Mutating a minibinder against a PKD domain-containing protein

The target is a PKD domain-containing protein from Actinomycetota.

Target sequence: MPGEDQHTGEKGAWYVRTCPDGIKLGGDPNKPVATTTQDWVWLTNPPPAALLLPTPAVLAQRAQQLLKLTTPVIASSPRPGLPQLVGVNMWAWLPAGVFTPVSATASVPGESVTATAAPTSVTWNFGDGTSINCAGVGTPFPVGGDPEAASPTCGHTYTHSSGVGGTYTVTATINWNVTWAGAGQTGAFNGMTTTASEQVVVQQSQALVTGG

Starting binder: MINVSYEGGASPQEQFKLLDEIAEEVERLKREGDKKGLRKFKKQGLKVMKKLGKDIYDPILKWFYRRVMRKLNAKN

Structure prediction before any mutation:
């Protein structure tokens, strides 16, 4: 420890060594020394610069934390705020901009890692026990479109109302493929998602009864 | 038989609710076999729909409007 002048006149300096969690040895030289503590070591030369840096994987966790994954915004036909109707094709989609890769970089002097998140699919839960996985953002209901047409890409048709005073919880979840690269290494983070939800009223309507 | 009226300024949610109420009443009167009430209500309903239709711009609501009009114009 600094405070003992055992190295007076020697080239070098004191450094603090931080050991990861592990096994503390009772002084046996044949067992690994592992500690959650720090000790002082005298080095005649500075450690190599790479030993003073976080590992690339540690820096990648920081890059992941800096990612600003886009939260979906639920769009539909019939539009949010109107009841959905039993037997009517609901179109479900997200604004196109939410399905765009994002990235973040974590840096220290001498080391940099970039994490990139690419959206892969949208999982819809319609709150009535139905769930689907859509490969993209779905299709916006077109101006002048046919209200009786099904979405070509992503939609649902309710068969039961949500009941008097009730709602279904509709969720849209973007699934993200997250990878990182930097400092000569690569890796991935699994299971990253962003989710939005809406409370949706589903009604039967006598306006849709034909004949009579 | 319910009474319906419309004086303008309805939100899309209120437009939907009124359309649905009109359709429900037509079907209720049909189920009950109330032919006189049905004719009277269809007449009242058509007057309301004429005013309401001028305020509907949402394409799904226009489609719903047309279906309710079909019910009101259907032969008894």
């Amino acid at each position: 420890m600094p405070g003992e002048d055992q190295h007076t006149g020697e080239k070098g300096a004191w450094y603090v060594r931080t050991c990861p969690d592990g096994i503390k040895l009772g002084g046996d030289p044949n067992k690994p020394v592992a500690t959650t503590t720090q000790d002082w070591v005298w080095l005649t030369n500075p450690p190599p610069a790479a030993l003073l840096l976080p590992t690339p994987a540690v820096l990648a966790q920081r890059a992941q934390q800096l990612l600003k994954l886009t939260t979906p915004v639920i769009a539909s036909s019939p539009r949010p705020g109107l009841p959905q109707l039993v037997g009517v094709n609901m179109w479900a989609w997200l604004p196109a901009g939410v399905f765009t890769p994002v990235s973040a970089t974590a840096s220290v002097p001498g080391e940099s890692v970039t994490a990139t998140a690419a959206p892969t699919s949208v999982t819809w839960n319609f709150g009535d026990g139905t769930s689907i996985n859509c490969a993209g953002v779905g299709t916006p209901f077109p101006v002048g479109g046919d209200p009786e047409a099904a979405s070509p890409t992503c939609g649902h048709t309710y068969t039961h109302s949500s009941g008097v005073g009730g709602t279904y919880t509709v969720t849209a979840t973007i699934n993200w493929n997250v990878t990182w690269a930097g400092a000569g290494q690569t890796g991935a983070f699994n299971g990253m998602t962003t989710t939005a939800s809406e409370q949706v009223v589903v009604q039967q309507s006598q306006a849709l009864v034909t004949g009579g | 038989m319910i009474n319906v009226s419309y004086e303008g300024g309805a939100s899309p949610q209120e437009q939907f609710k009124l359309l649905d109420e009109i359709a429900e009443e037509v079907e209720r009167l049909k189920r009950e076999g109330d032919k006189k009430g049905l004719r009277k209500f269809k007449k009242q309903g058509l007057k309301v729909m004429k005013k309401l239709g001028k305020d509907i711009y949402d394409p799904i609501l226009k489609w719903f409007y047309r279906r309710v009009m079909r019910k009101l114009n259907a032969k008894n």

Nothing here is measured: every structure and every effect on binding is a computed prediction.

With histidine in place of Lys30 and glutamine in place of Lys71, the binder may well bind less avidly. Lys30 hydrogen-bonds to the target backbone at Gly212, and Lys71 at Gln206 and Val209. The shorter replacements may fall short, but the mutant has no reliable pose to check. The starting binder remains the working design.

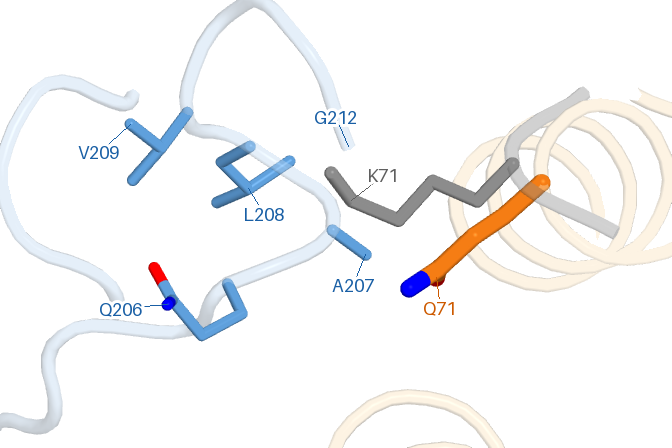
Glutamine in place of Lys71 near target Gln206, Ala207 and Val209, with the old side chain gray, the new one orange and the target blue. Throughout, dashed lines are the polar contacts of just the one model drawn; the discussion ignores those that don't recur across predictions.

What glutamate in place of Phe16 and threonine in place of Glu24 produce is much weaker predicted binding. Phe16 rests on target Pro83 and Leu85, and Glu24 on Gln206. No dependable pose emerges. A charge on that nonpolar patch is a plausible culprit, though the mutations aren't separated.

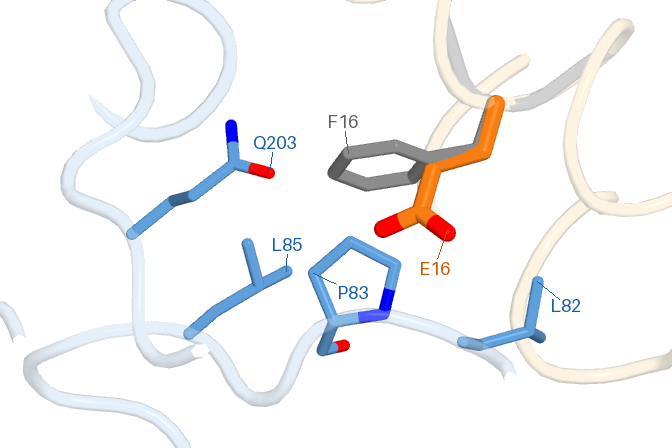
Glutamate in place of Phe16, overlaid on the earlier pose near target Pro83 and Leu85.

Predicted affinity goes up for the design with leucine in place of Phe64. Leucine keeps the ring's contacts with target Leu85 and Leu208 but gives up Ser205 and Ala207. The binder's Asp20 and Lys30 gain hydrogen bonds to the target backbone, so a smaller side chain may let the surroundings settle. This becomes the working design.

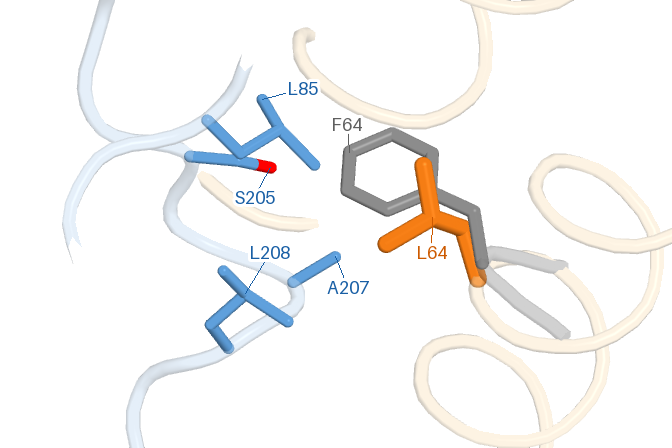
Leucine in place of Phe64, with target Leu85, Ser205, Ala207 and Leu208.

Next come tyrosine in place of Ile60 and valine in place of Trp63, and predicted binding goes down. The pose shifts, and tyrosine adds target Val88 to isoleucine's Pro78 and Pro147. Valine holds only Pro147, where tryptophan also covers Val88, Glu148 and Leu208. That shrinkage probably outweighs the gain, and neither mutation is kept.

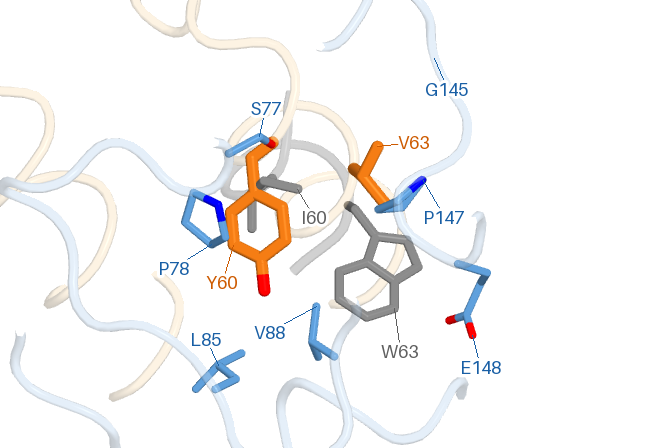
Tyrosine in place of Ile60 and valine in place of Trp63, with target Pro78, Val88, Pro147 and Glu148.

Lysine in place of Arg31, in the binder's first helix, leaves predicted binding about as it is. Neither residue touches the target consistently, and the charge is conserved. Neighboring Lys30 loses its bond to target Gly211 at no apparent cost. Arg31 stays.

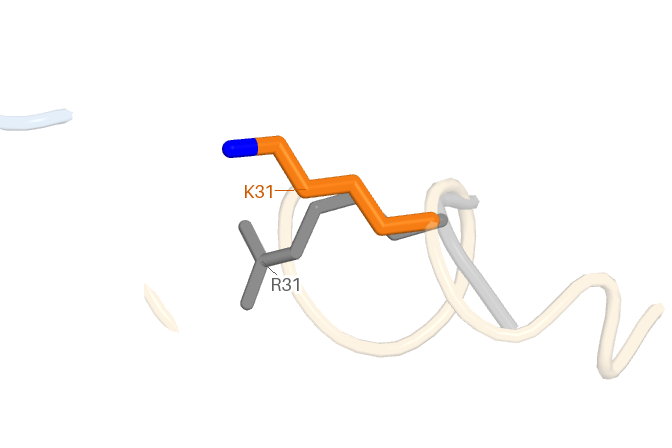
Lysine in place of Arg31, with no target residue near enough to draw.

The bottom line on glutamate in place of Ala23 and asparagine in place of Glu24 is far poorer predicted binding. Ala23 sits against target Gln206 and Ala207, and Glu24 against Gln206. A long, charged side chain may not fit where a methyl group does, but without a trustworthy pose that is a guess. Both are dropped.

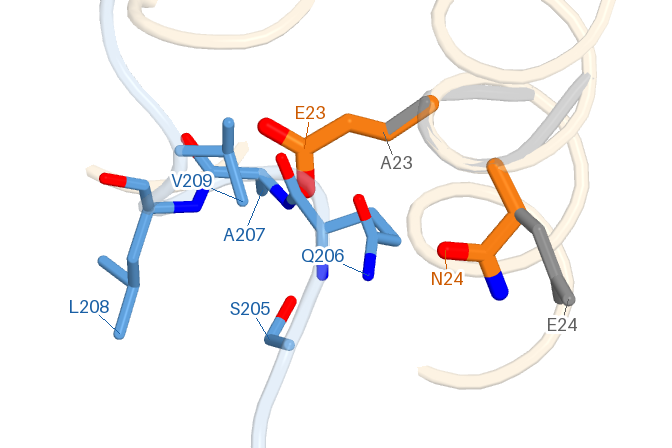
Glutamate in place of Ala23 and asparagine in place of Glu24, overlaid on the earlier pose near target Gln206 and Ala207.

With phenylalanine in place of Ile60, the binder is expected to bind more avidly. The ring keeps target Pro78 and Pro147 and adds Val88, probably filling this nonpolar patch better. The pose also shifts, bringing the binder's Phe16 and Asp20 onto target Leu208. Phe60 joins Leu64 in the working design.

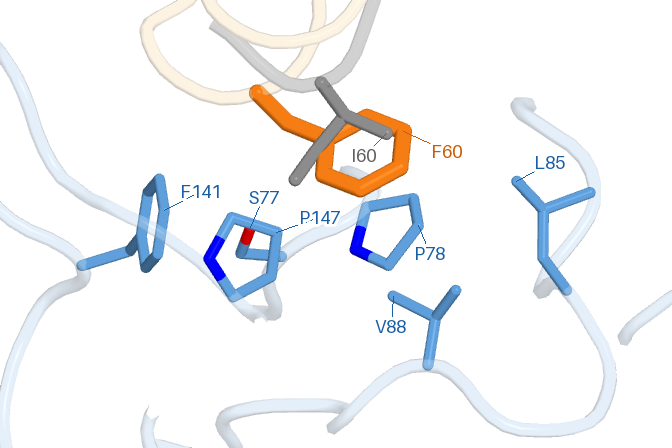
Phenylalanine in place of Ile60, with target Pro78, Val88 and Pro147.

What leucine in place of Trp63 produces is much weaker modelled binding. In the current pose, tryptophan lies on target Asp146 and Pro147 and hydrogen-bonds to Asp146. Leucine touches Pro147 and Glu148 but cannot make that bond, and the binder's Pro59 comes off target Pro142 and Val143. Being hydrophobic seems insufficient here, so Trp63 stays.

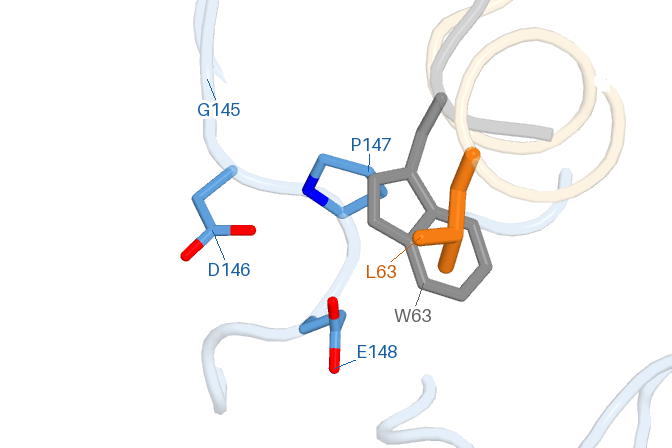
Leucine in place of Trp63, with target Asp146, Pro147 and Glu148.

Predicted affinity stays about the same with aspartate in place of Glu24 and tryptophan in place of Phe60. Tryptophan trades target Val88 for Ser77, Leu85 and Phe141, while the shorter aspartate only grazes Ala207, which glutamate rests on. The effects may cancel or both be small. The working design is unchanged.

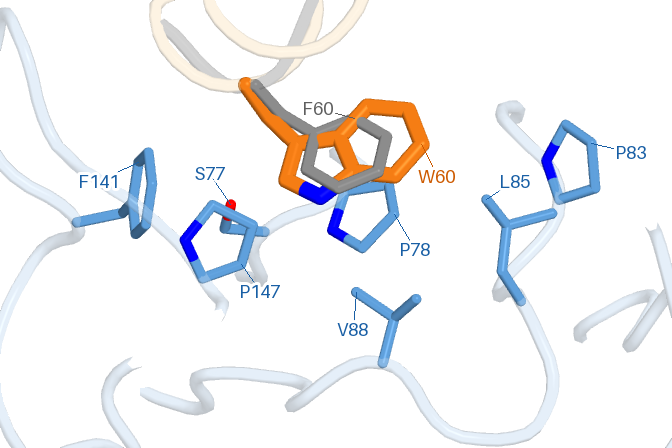
Tryptophan in place of Phe60, with target Ser77, Pro78, Leu85, Phe141 and Pro147.

For isoleucine in place of Trp63 and serine in place of Val68, predicted binding drops sharply. Isoleucine keeps target Pro147 but loses Asp146, while position 68 only brushes target Leu208 either way. Given the leucine result, losing tryptophan is the likelier cause. Neither is carried forward.

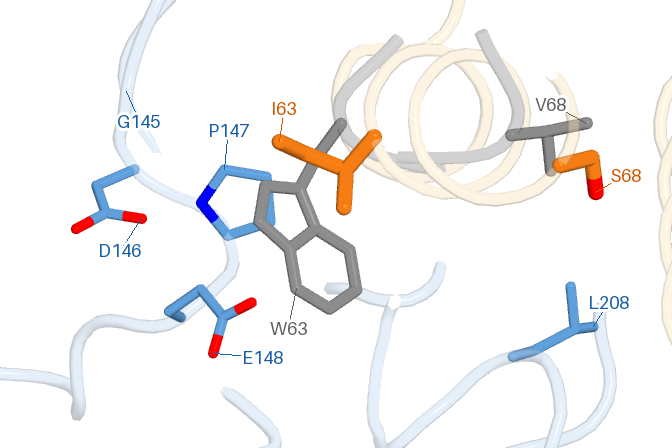
Isoleucine in place of Trp63 and serine in place of Val68, with target Asp146, Pro147 and Leu208.

Glutamine in place of Arg67, in the third helix, leaves modelled binding roughly as is. Arginine forms a salt bridge with target Glu148 and hydrogen-bonds to the backbone from Leu208 to Thr210, whereas glutamine makes no lasting contact. The contacts don't explain why losing these costs so little. Arg67 stays.

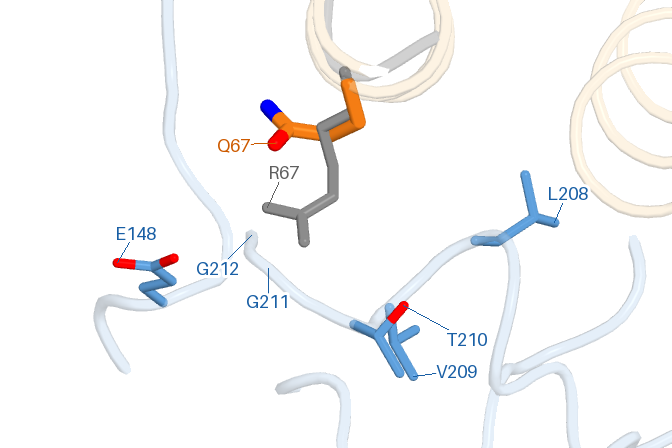
Glutamine in place of Arg67, with target Glu148, Leu208, Val209 and Thr210.

The verdict on isoleucine in place of Asp58 and glutamate in place of Arg66 is far poorer predicted binding, with no convincing pose. Loop residue Asp58 only skims target Arg79 here, and Arg66 skims Gly144 and Gly145, so direct contacts explain little. Removing an acid near target Arg79, or adding one near Asp146, might be unfavorable. Both are discarded.

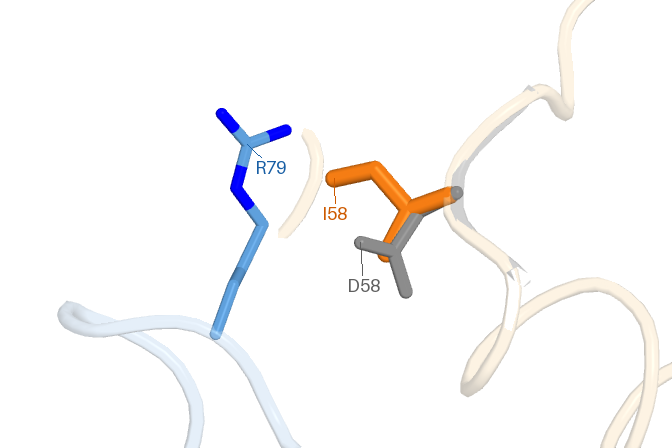
Isoleucine in place of Asp58, overlaid on the earlier pose beside target Arg79.

With glutamate in place of Asp20, the binder may well bind much as before. The longer acid moves its hydrogen bond from target Ser205 to Gln203 and still touches Leu208, apparently an even trade. Asp20 is retained.

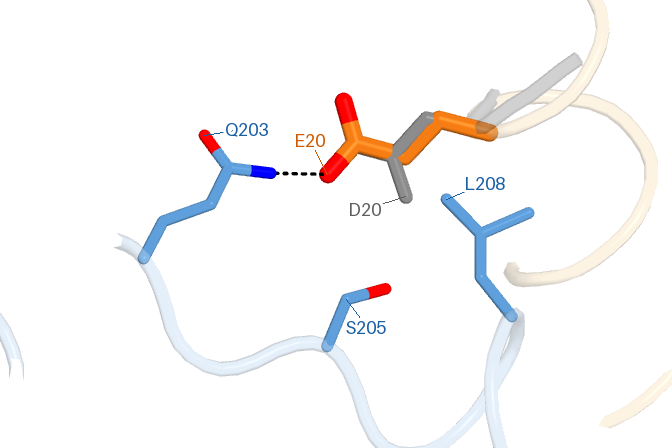
Glutamate in place of Asp20, with target Gln203, Ser205 and Leu208.

What phenylalanine in place of Leu64 and aspartate in place of Asn76 produce is tighter predicted binding. Leucine now touches only target Leu208, whereas the restored ring reaches Leu85, Ser205 and Ala207. The binder's Glu24 and Glu27 also regain target Gln206. Position 76 has no steady contact either way. The preference at 64 may have reversed once Phe60 shifted the pose, though Asp76 could contribute. Both enter the working design.

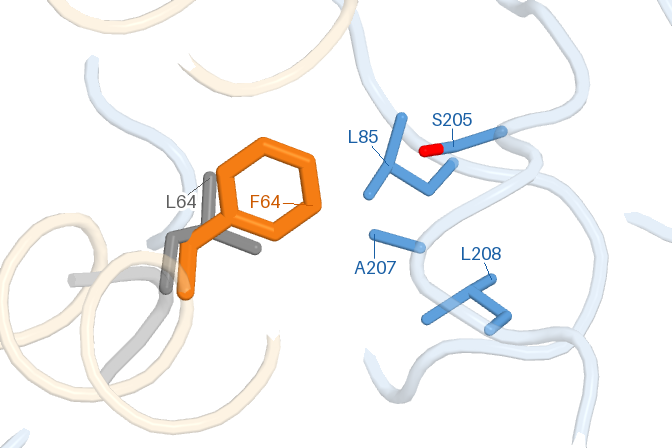
Phenylalanine in place of Leu64, with target Leu85, Ser205, Ala207 and Leu208.

Predicted affinity falls steeply with serine in place of Phe64. Serine gives up target Leu85, Ser205 and Ala207 and hardly reaches Leu208. Since leucine and phenylalanine each do well in some setting, the position appears to need hydrophobic bulk. Phe64 stays.

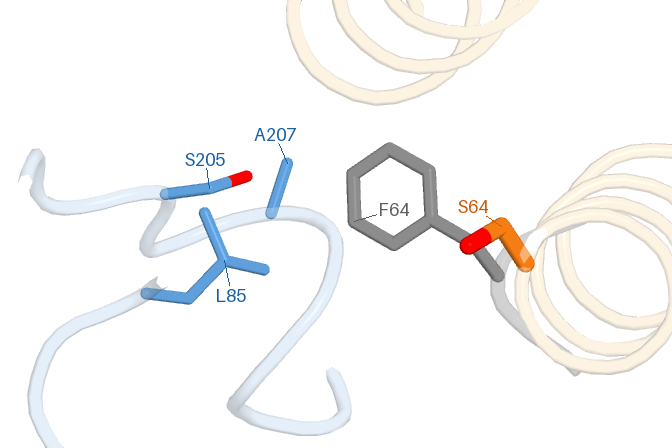
Serine in place of Phe64, with target Leu85, Ser205 and Ala207.

Glutamine in place of Arg67 comes up again on the updated working design, and predicted binding stays put. The salt bridge to target Glu148 and the backbone bonds at Ala207 and Leu208 give way to glancing contact. Perhaps such polar contacts barely repay the cost of shedding water. Arginine is kept.

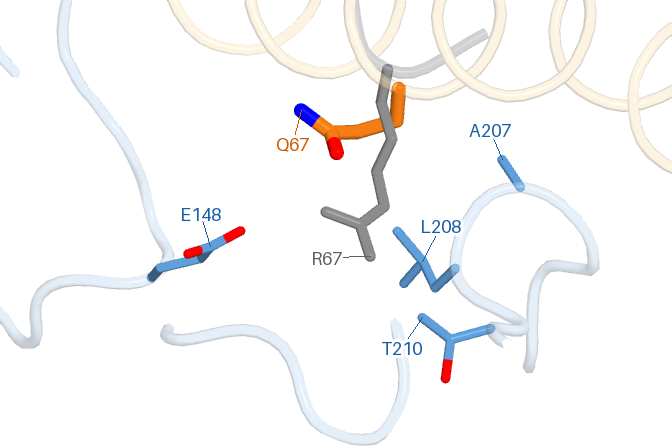
Glutamine in place of Arg67, with target Glu148, Ala207 and Leu208.

Tyrosine in place of Pro12, early in the first helix, leaves expected binding about level. Both lean on target Arg79, and tyrosine adds a hydrogen bond to it, evidently worth little. Pro12 remains.

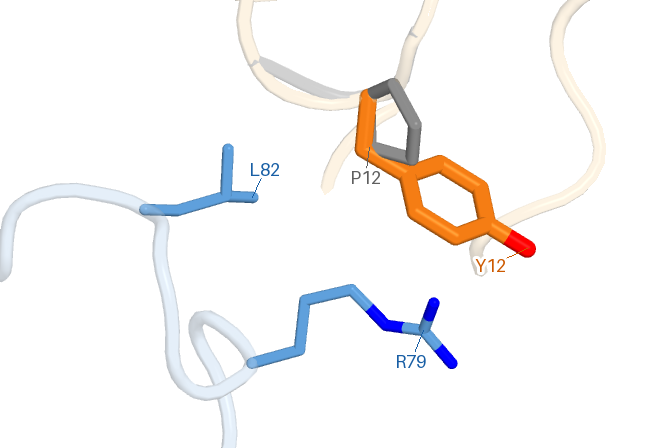
Tyrosine in place of Pro12, with target Arg79 and Leu82.

The bottom line on aspartate in place of Phe60 and asparagine in place of Trp63 is far poorer predicted binding. Together the rings cover target Pro78, Leu85, Asp146, Pro147 and Leu208. Small polar residues presumably cannot replace that surface, and no credible pose is found. Both are rejected.

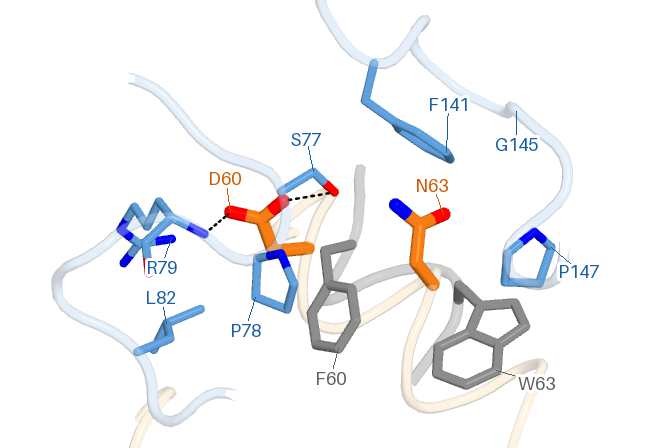
Aspartate in place of Phe60 and asparagine in place of Trp63, with target Pro78, Phe141 and Pro147.

The best design overall differs from the start only by phenylalanine in place of Ile60 and aspartate in place of Asn76. It is predicted to bind far better, with a confidently modelled interface.

Final binder: MINVSYEGGASPQEQFKLLDEIAEEVERLKREGDKKGLRKFKKQGLKVMKKLGKDIYDPFLKWFYRRVMRKLNAKD

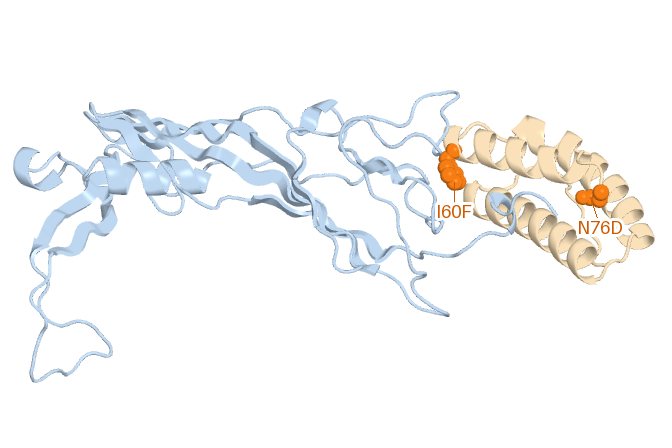
The final complex, with the target pale blue, the binder pale orange and the changed side chains as orange spheres.

The predictions favor an aromatic cluster on the binder's third helix: phenylalanine at 60 against target Pro78, Leu85 and Pro147, tryptophan at 63 on Asp146 and Pro147, and a bulky hydrophobe at 64 against Leu85, with phenylalanine there in the best design. They also support keeping Phe16, a small Ala23, Asp58, Arg66 and the lysines at 30 and 71, though these are changed only in paired mutations. Binder positions 12, 20, 31 and 67 tolerate the replacements tried, so a polar contact need not mean better predicted binding. Avoid trading Trp63 for an aliphatic residue or putting small polar side chains into the cluster.